Editing a nanobody against an Enterococcus DUF960 domain-containing protein

Target sequence: MAKEEKEMFQNKGQRYVTKGVMDSLPVEFQALCWNLIDQNVQKQLPLDYLQIFEFSTEKGNQKLVHRQEEPEERKEYLISPKLCLKSVSQKIWVIDSGEYQTMLLPEEY

Starting nanobody (VHH): QVQLQESGGGLVQAGGSLRLSCAASERIFRRRSMGWFRQAPGREREFLAQITPFNGKTYYAESVKDRTTISRDNAKNTVYLEMNNLNADDTGIYFCAAGGLLRGRSVEDYDYWGQGTQVTVSS

The predicted pose of the binder on its target:
């Protein structure tokens, strides 16, 4: 039963968001990304250190893809306009680097 | 200034083991996936193994996974490759590489490369 893998996203107390994300992603969508990670932690699902969120607009609807590379997982969401009326097309990374968790734009890394 | 430098190559007997090291500058090594590739004579560069930053997960090419180990020592900014039960097909130049946060098995997924170290397997 021994696991050599470090469990990711366990410590919520040290979360940061870059200026680039603050300038480009509504706070409602930022909260959604954190909540989706936290739901997967609560379900005890294995999480990769890199969580990828892809916001896009499709046929007038706000879409979000939440994915990770290992274990490979991908889930798609249609986001209600009641959450936020702003349309966003933006890729967001959330990284657990051990001591803290950072939400950032891929180009900021 | 050397960014990545492999060591530990040379002549090895068939059935023997390969143990390579790759020293990197801290700037390149930190927060990056590290990988090993090789290039046999007349063939393209082949992915062997990768180790991720932060959670230290390892990935191997299917052809070598049962006899290969990649590891990293973050305090020494060094990545290692061990391969056992060598045969003539393992002859080639072995390269250390540094990528980003994403996993990648292709040369294009890696930003920094060492100059390579020759490994020759004799019978």
């Amino acid at each position: 039963m021994a696991k050599e893998e470090k469990e990711m996203f366990q410590n919520k107390g040290q979360r940061y968001v870059t200026k680039g994300v603050m300038d480009s992603l509504p706070v409602e969508f930022q909260a959604l990304c954190w909540n989706l990670i936290d739901q997967n932690v609560q379900k005890q699902l294995p999480l990769d250190y890199l969580q990828i969120f892809e916001f896009s607009t499709e046929k007038g609807n706000q879409k979000l893809v939440h994915r990770q590379e290992e274990p490979e997982e991908r889930k798609e969401y249609l986001i209600s306009p009641k959450l936020c009326l702003k349309s966003v097309s933006q890729k967001i990374w959330v990284i657990d680097s051990g001591e803290y968790q950072t939400m950032l734009l891929p180009e900021e890394y | 200034q050397v960014q990545l430098q492999e060591s530990g190559g040379g002549l090895v007997q068939a059935g023997g083991s390969l143990r390579l090291s790759c020293a990197a500058s801290e700037r390149i090594f930190r927060r990056r996936s590290m990988g090993w590739f090789r290039q046999a004579p007349g063939r393209e560069r082949e992915f062997l193994a990768q180790i991720t930053p932060f959670n230290g997960k390892t990935y191997y090419a299917e052809s070598v996974k049962d006899r290969t180990t990649i590891s990293r020592d973050n305090a020494k900014n060094t990545v290692y490759l061990e391969m056992n039960n060598l045969n003539a097909d393992d002859t080639g130049i072995y390269f250390c590489a540094a990528g980003g946060l994403l996993r990648g098995r292709s040369v294009e997924d890696y930003d920094y490369w060492g100059q390579g170290t020759q490994v020759t397997v004799s019978s």

The site combined target strand residues L50, W93 and I95 with loop residues including Y49, S97, Y109 and the acidic E5, D48, E69 and E70. The binder's CDR2 gathered around Y49, CDR3 covered the hydrophobic strand residues and reached the acidic loops, and R31 in CDR1 touched Y109. Numbering is sequential along each chain rather than by an antibody scheme.

All structures and binding outcomes here were predicted from modeled interfaces, and none was measured.

1. R103→N changed a CDR3 arginine that formed salt bridges with target D48 and E69, lay against E69 and E70, and hydrogen-bonded to E69 through its backbone. The predicted effect on binding was strongly detrimental relative to the starting design. The variant had no reliable docked structure. Asparagine may have been too short to make up for the lost salt bridges with other contacts.

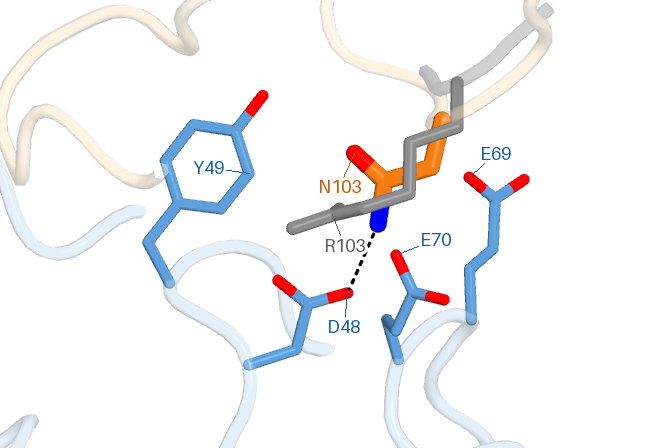
R103→N near target D48, Y49, E69 and E70, with the old side chain gray, the new one orange and target residues blue. Dashes in these pictures mark polar contacts in a single prediction; the description keeps to bonds found in a majority of the models.

2. R103→Y put an aromatic ring in place of the same arginine, beside target D48, E69 and E70. The variant was predicted to bind far less strongly than the running best, still the starting design. Its placement on the target was uncertain. A long, rigid, uncharged side chain presumably fitted poorly between these acidic loops.

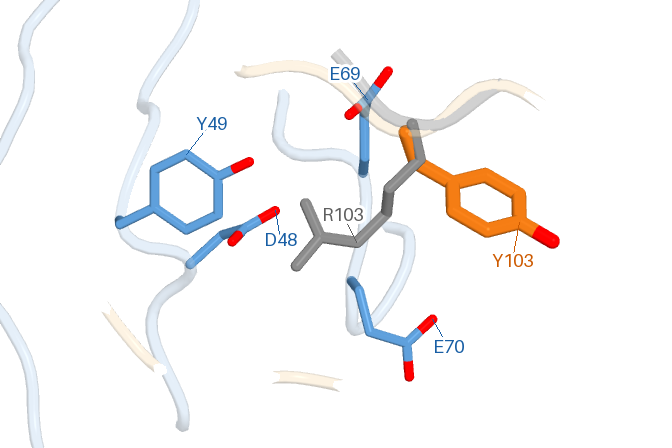
R103→Y, overlaid on the earlier pose, with target D48, Y49, E69 and E70.

3. R103→H exchanged that salt-bridging arginine for a smaller ring. Carrying it, the binder was expected to attach about as firmly as the running best, which stayed in place. H103 kept the backbone hydrogen bond to target E69 and the contacts with E69 and E70, while touching and hydrogen-bonding to Y49. Binder R105 gained a salt bridge with target E70, and binder L101 lost contact with target L50. The gains plausibly offset the losses, so arginine was not the only workable residue here.

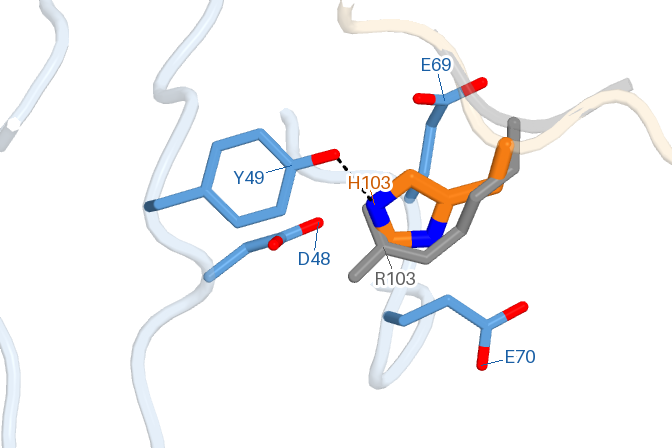
R103→H beside target D48, Y49, E69 and E70.

4. Y59→N shortened a CDR2 residue that rested against target E70. The computed effect was favorable, and this variant became the running best. N59 only grazed E70, while binder R103 now had an additional salt bridge with it. Removing the ring may have freed E70 for a better partner, though the contacts at position 59 alone did not explain the gain.

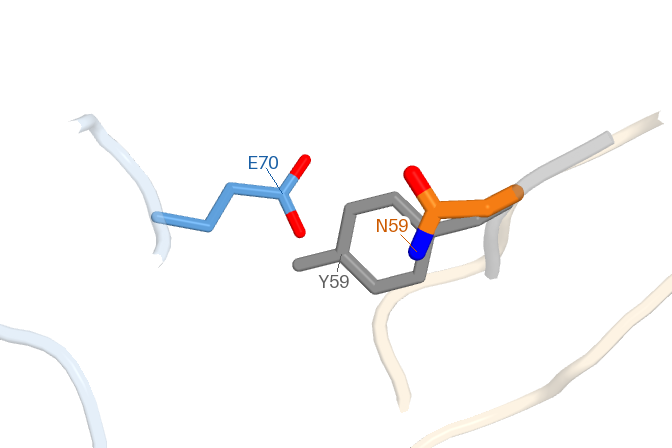
Y59→N next to target E70.

5. L101→F and R103→S were made together in CDR3. L101 had contacted target Y49, L50, W93, I95 and Y109, with a backbone hydrogen bond to Y49, and R103 had paired with D48, E69 and E70. Predicted binding was much weaker than for the running best. No dependable complex emerged. Phenylalanine could have crowded the hydrophobic patch, and serine could not form salt bridges, but the two effects could not be separated.

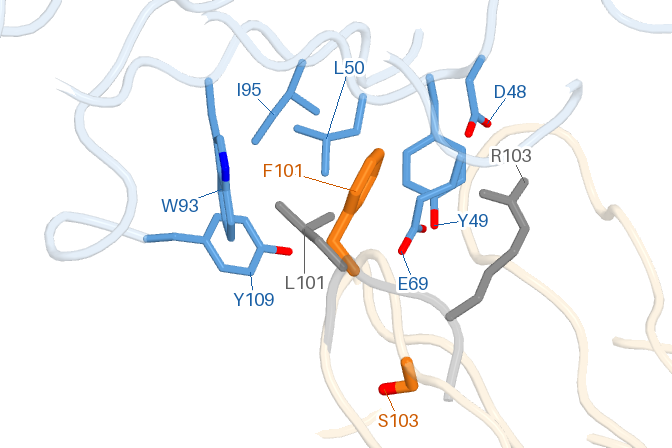
L101→F and R103→S, overlaid on the earlier pose, with target D48, Y49, L50, E69, W93, I95 and Y109.

6. F54→L removed a CDR2 ring that lay against target Y49, I95 and S97. With this edit, the binder was expected to hold on far less firmly, and its binding position was unresolved. Since leucine is also hydrophobic, the likely inference was that this spot needed the ring's broad, flat shape as well.

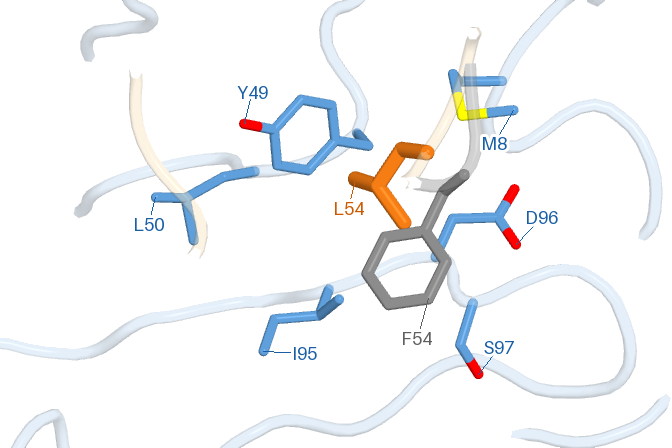
F54→L, overlaid on the earlier pose, with target M8, Y49, L50, I95, D96 and S97.

7. F54→Y and L101→I came as a pair. F54 had touched target Y49, I95 and S97, while L101 had sat among Y49, L50, W93, I95 and Y109. Their joint effect on predicted binding was favorable, and both entered the running best. Y54 kept the ring contacts and added a hydrogen bond to target Y109. I101 retained all of leucine's partners, although binder L102 lost contact with target W93. The new hydrogen bond or isoleucine's different branching could have helped, and this variant could not tell them apart.

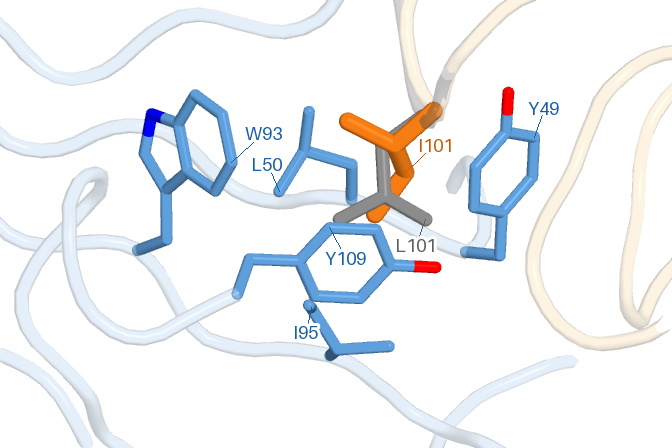
L101→I among target Y49, L50, W93, I95 and Y109.

8. T52→N altered a CDR2 threonine that touched target Y49. The variant was modeled as binding far less strongly than the running best and could not be placed with confidence. Threonine's compact, branched side chain may have fitted against Y49, or supported the loop, in a way that the more polar asparagine could not.

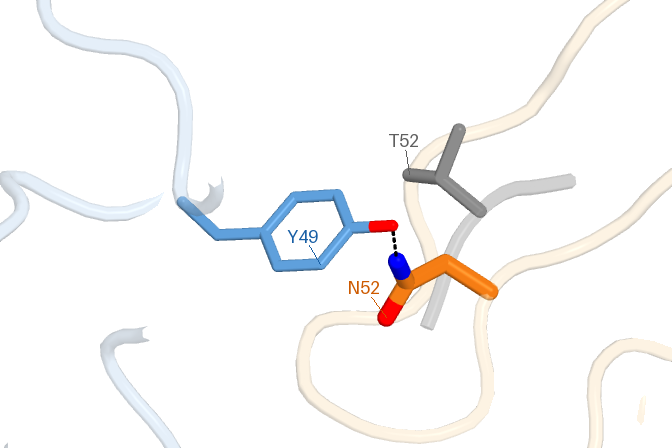
T52→N beside target Y49.

9. N55→S trimmed a CDR2 asparagine that contacted target M8 and Y49 and by now hydrogen-bonded to D48. Carrying serine, the binder was predicted to attach much less firmly. There was no trustworthy structure to inspect, but serine was probably too short to reproduce that set of contacts.

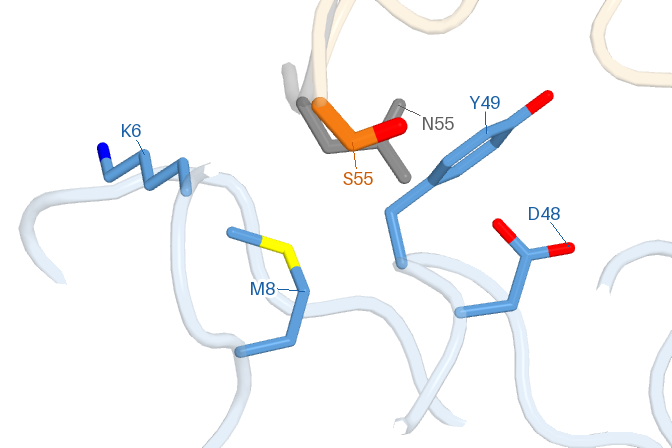
N55→S, overlaid on the earlier pose, with target K6, M8, D48 and Y49.

10. N55→Y enlarged the same residue, the partner of target M8, D48 and Y49. The computed effect on binding was detrimental. Y55 still touched M8 and Y49, reached K6 and D96, and hydrogen-bonded to D96 instead of D48. Touching more of the target apparently did not compensate for losing asparagine's particular fit.

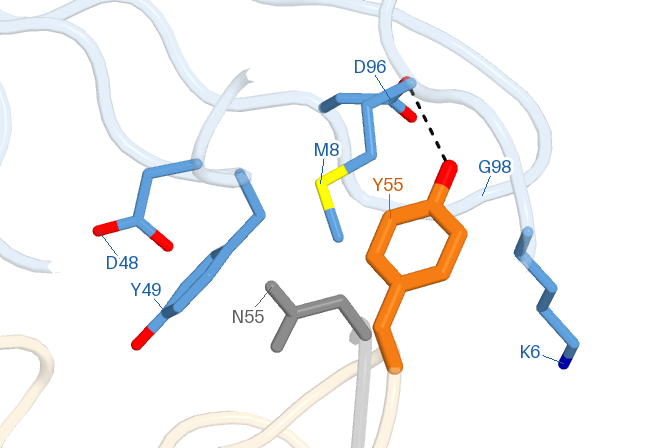
N55→Y among target K6, M8, D48, Y49, D96 and G98.

11. L102→F changed a CDR3 leucine whose only remaining partner was target E69. The variant was predicted to bind more strongly than the running best and replaced it. F102 kept E69, restored the starting design's contacts with L50 and W93, and added I52. The larger ring likely covered hydrophobic strand surface that leucine had left exposed.

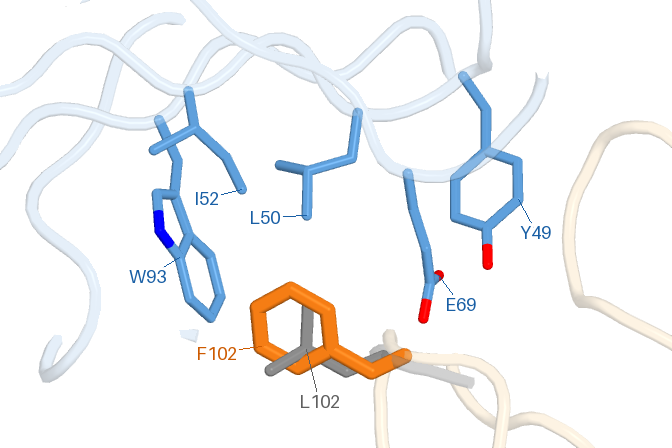
L102→F with target Y49, L50, I52, E69 and W93.

12. N55→Q lengthened by one carbon the side chain that touched target M8 and Y49 and hydrogen-bonded to D48. The binder was expected to attach far less firmly, and no convincing arrangement was found. Because glutamine retains the amide, the result suggested that the group's exact position mattered, or that the loop's shape depended on asparagine.

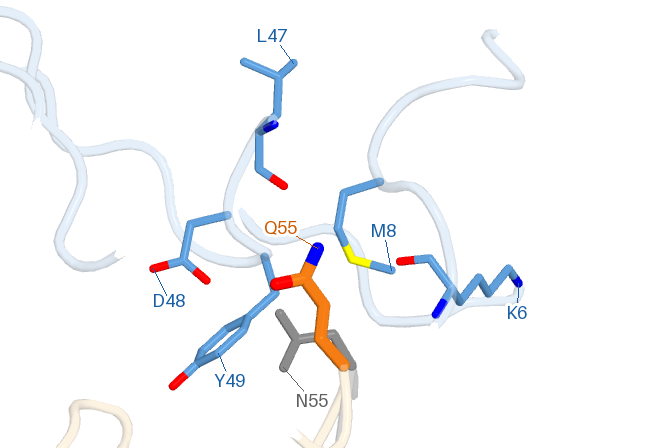
N55→Q, overlaid on the earlier pose, with target K6, M8, L47, D48 and Y49.

13. R32→G removed a CDR1 side chain that had no consistent contact with the target. The predicted effect was strongly detrimental, with no well-defined complex. Direct contacts did not explain this. Glycine may have loosened the loop, or the lost positive charge may have mattered near an acidic site.

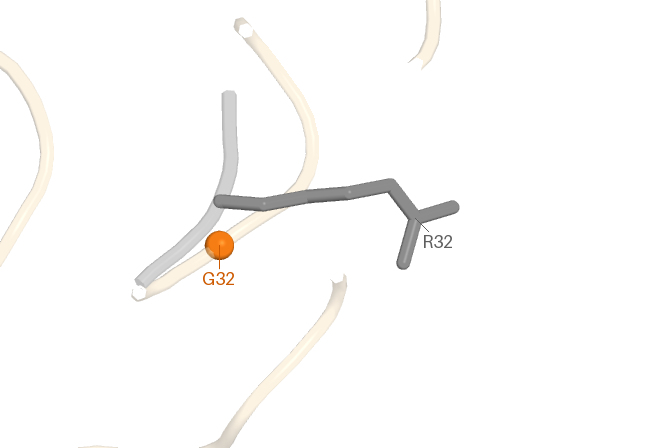
R32→G, overlaid on the earlier pose, with no target residue close enough to draw.

14. Y54→G deleted the ring that contacted target Y49, I95 and S97, along with its hydrogen bond to Y109. Modeled binding was far weaker than for the running best. G54 merely brushed target K6, D96, S97 and G98. Binder I101 gained a backbone hydrogen bond to target Y109, but binder N55 lost its bond to D48 and binder R103 no longer nestled against E69. The ring therefore seemed to help position the wider interface.

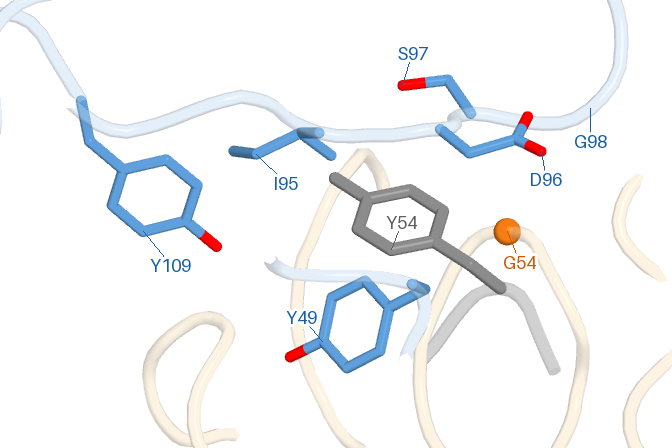
Y54→G with target Y49, I95, D96, S97, G98 and Y109.

15. P53→A replaced a CDR2 proline lying against target Y49. With alanine there, the binder was predicted to hold much less firmly, and its orientation was uncertain. Proline restricts the backbone, so the edit probably cost both contact surface and the loop shape that presented binder Y54 and N55.

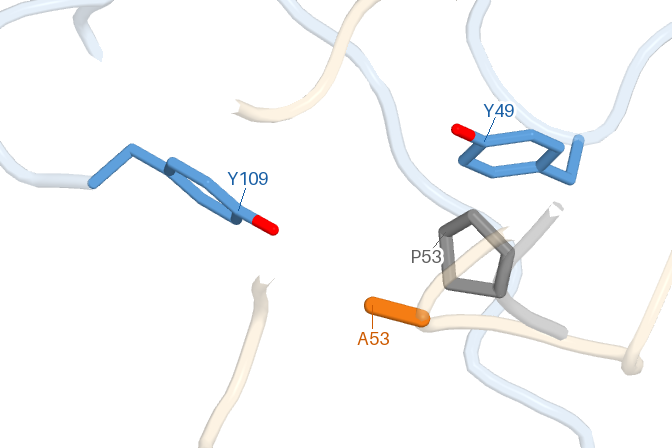
P53→A near target Y49 and Y109.

16. Y54→L put an aliphatic side chain where tyrosine had touched target Y49, I95 and S97 and hydrogen-bonded to Y109. The computed effect was again strongly detrimental, without a credible docked structure. Leucine had now fared poorly against both phenylalanine and tyrosine, strengthening the case for an aromatic ring.

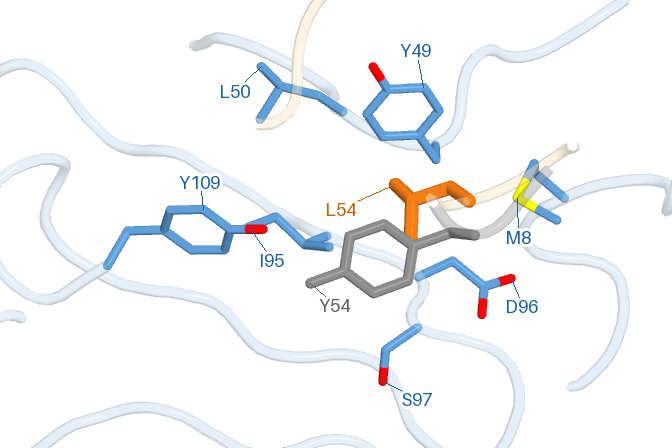
Y54→L, overlaid on the earlier pose, with target M8, Y49, L50, I95, D96, S97 and Y109.

17. I101→L restored the original residue at the position contacting target Y49, L50, W93, I95 and Y109. The variant was predicted to bind less strongly than the running best. Leucine had the same partners and the same backbone hydrogen bond to Y49, though binder K57 lost contact with target E5. This isolated a preference for isoleucine in the current design, perhaps from a subtle difference in fit that the contacts did not reveal.

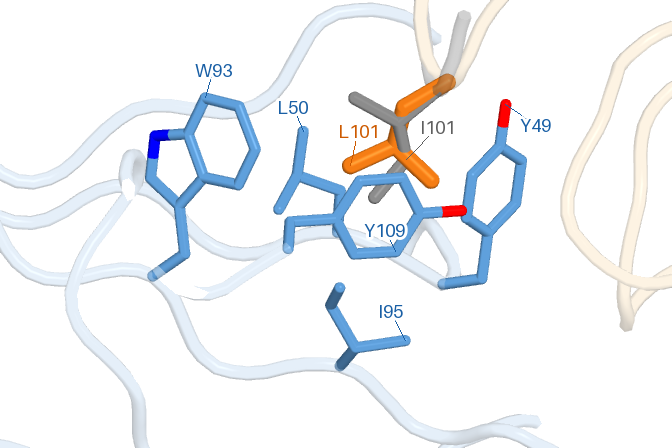
I101→L among target Y49, L50, W93, I95 and Y109.

18. K57→N changed a CDR2 lysine that touched target E5, although its starting salt bridge was no longer present. The binder was expected to attach far less firmly and had no reliable position on the target. Lysine's reach and positive charge probably suited this acidic edge better than a short, neutral amide.

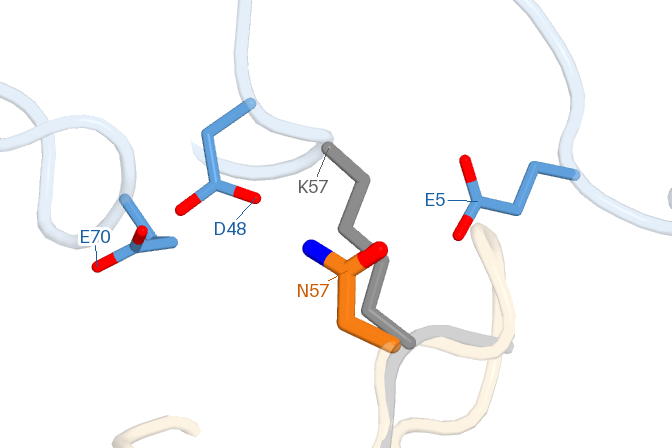
K57→N, overlaid on the earlier pose, with target E5, D48 and E70.

19. Y54→H and I101→M changed two residues that shared target Y49, I95 and Y109, with Y54 also touching S97 and I101 touching L50 and W93. Their combined effect on predicted binding was strongly detrimental, and the complex was unresolved. Histidine's smaller, more polar ring or methionine's flexibility could have been responsible, but neither edit was tested alone.

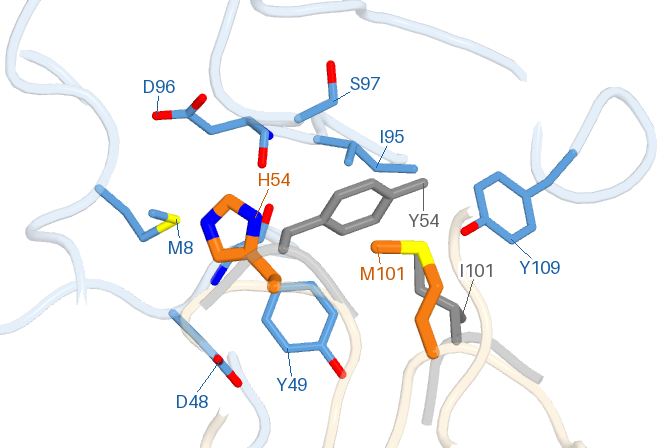
Y54→H and I101→M, overlaid on the earlier pose, with target M8, D48, Y49, I95, D96, S97 and Y109.

The overall best was variant 11, carrying F54→Y, Y59→N, L101→I and L102→F. It had a confidently modeled interface and was predicted to bind far more strongly than the starting design.

Final sequence: QVQLQESGGGLVQAGGSLRLSCAASERIFRRRSMGWFRQAPGREREFLAQITPYNGKTNYAESVKDRTTISRDNAKNTVYLEMNNLNADDTGIYFCAAGGIFRGRSVEDYDYWGQGTQVTVSS

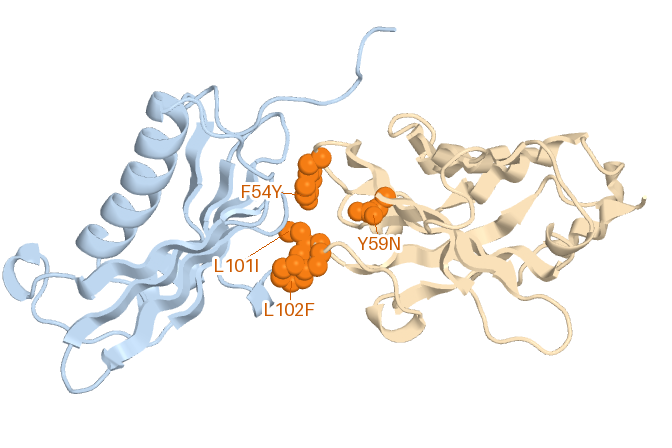
The final complex, with the target pale blue, the binder pale orange and side chains that differ from the start as orange spheres.

For this target, the predictions favored a binder that surrounded Y49 and covered the neighboring hydrophobic strands. In the binder's CDR2, that meant compact T52, rigid P53, a six-membered aromatic ring at 54 (tyrosine also reached target Y109) and asparagine at 55 facing target D48. In CDR3, it meant branched isoleucine at 101 and phenylalanine at 102, spread over target L50, I52, W93 and I95.

Along the acidic rim, the predictions favored keeping binder K57 and R103, with histidine a roughly equal alternative at 103, and preferred asparagine to tyrosine at 59. They argued against losing the ring at 54, resizing N55, or putting asparagine or tyrosine at 103. They also warned against treating a residue as expendable just because, like binder R32, it made no steady contact with the target.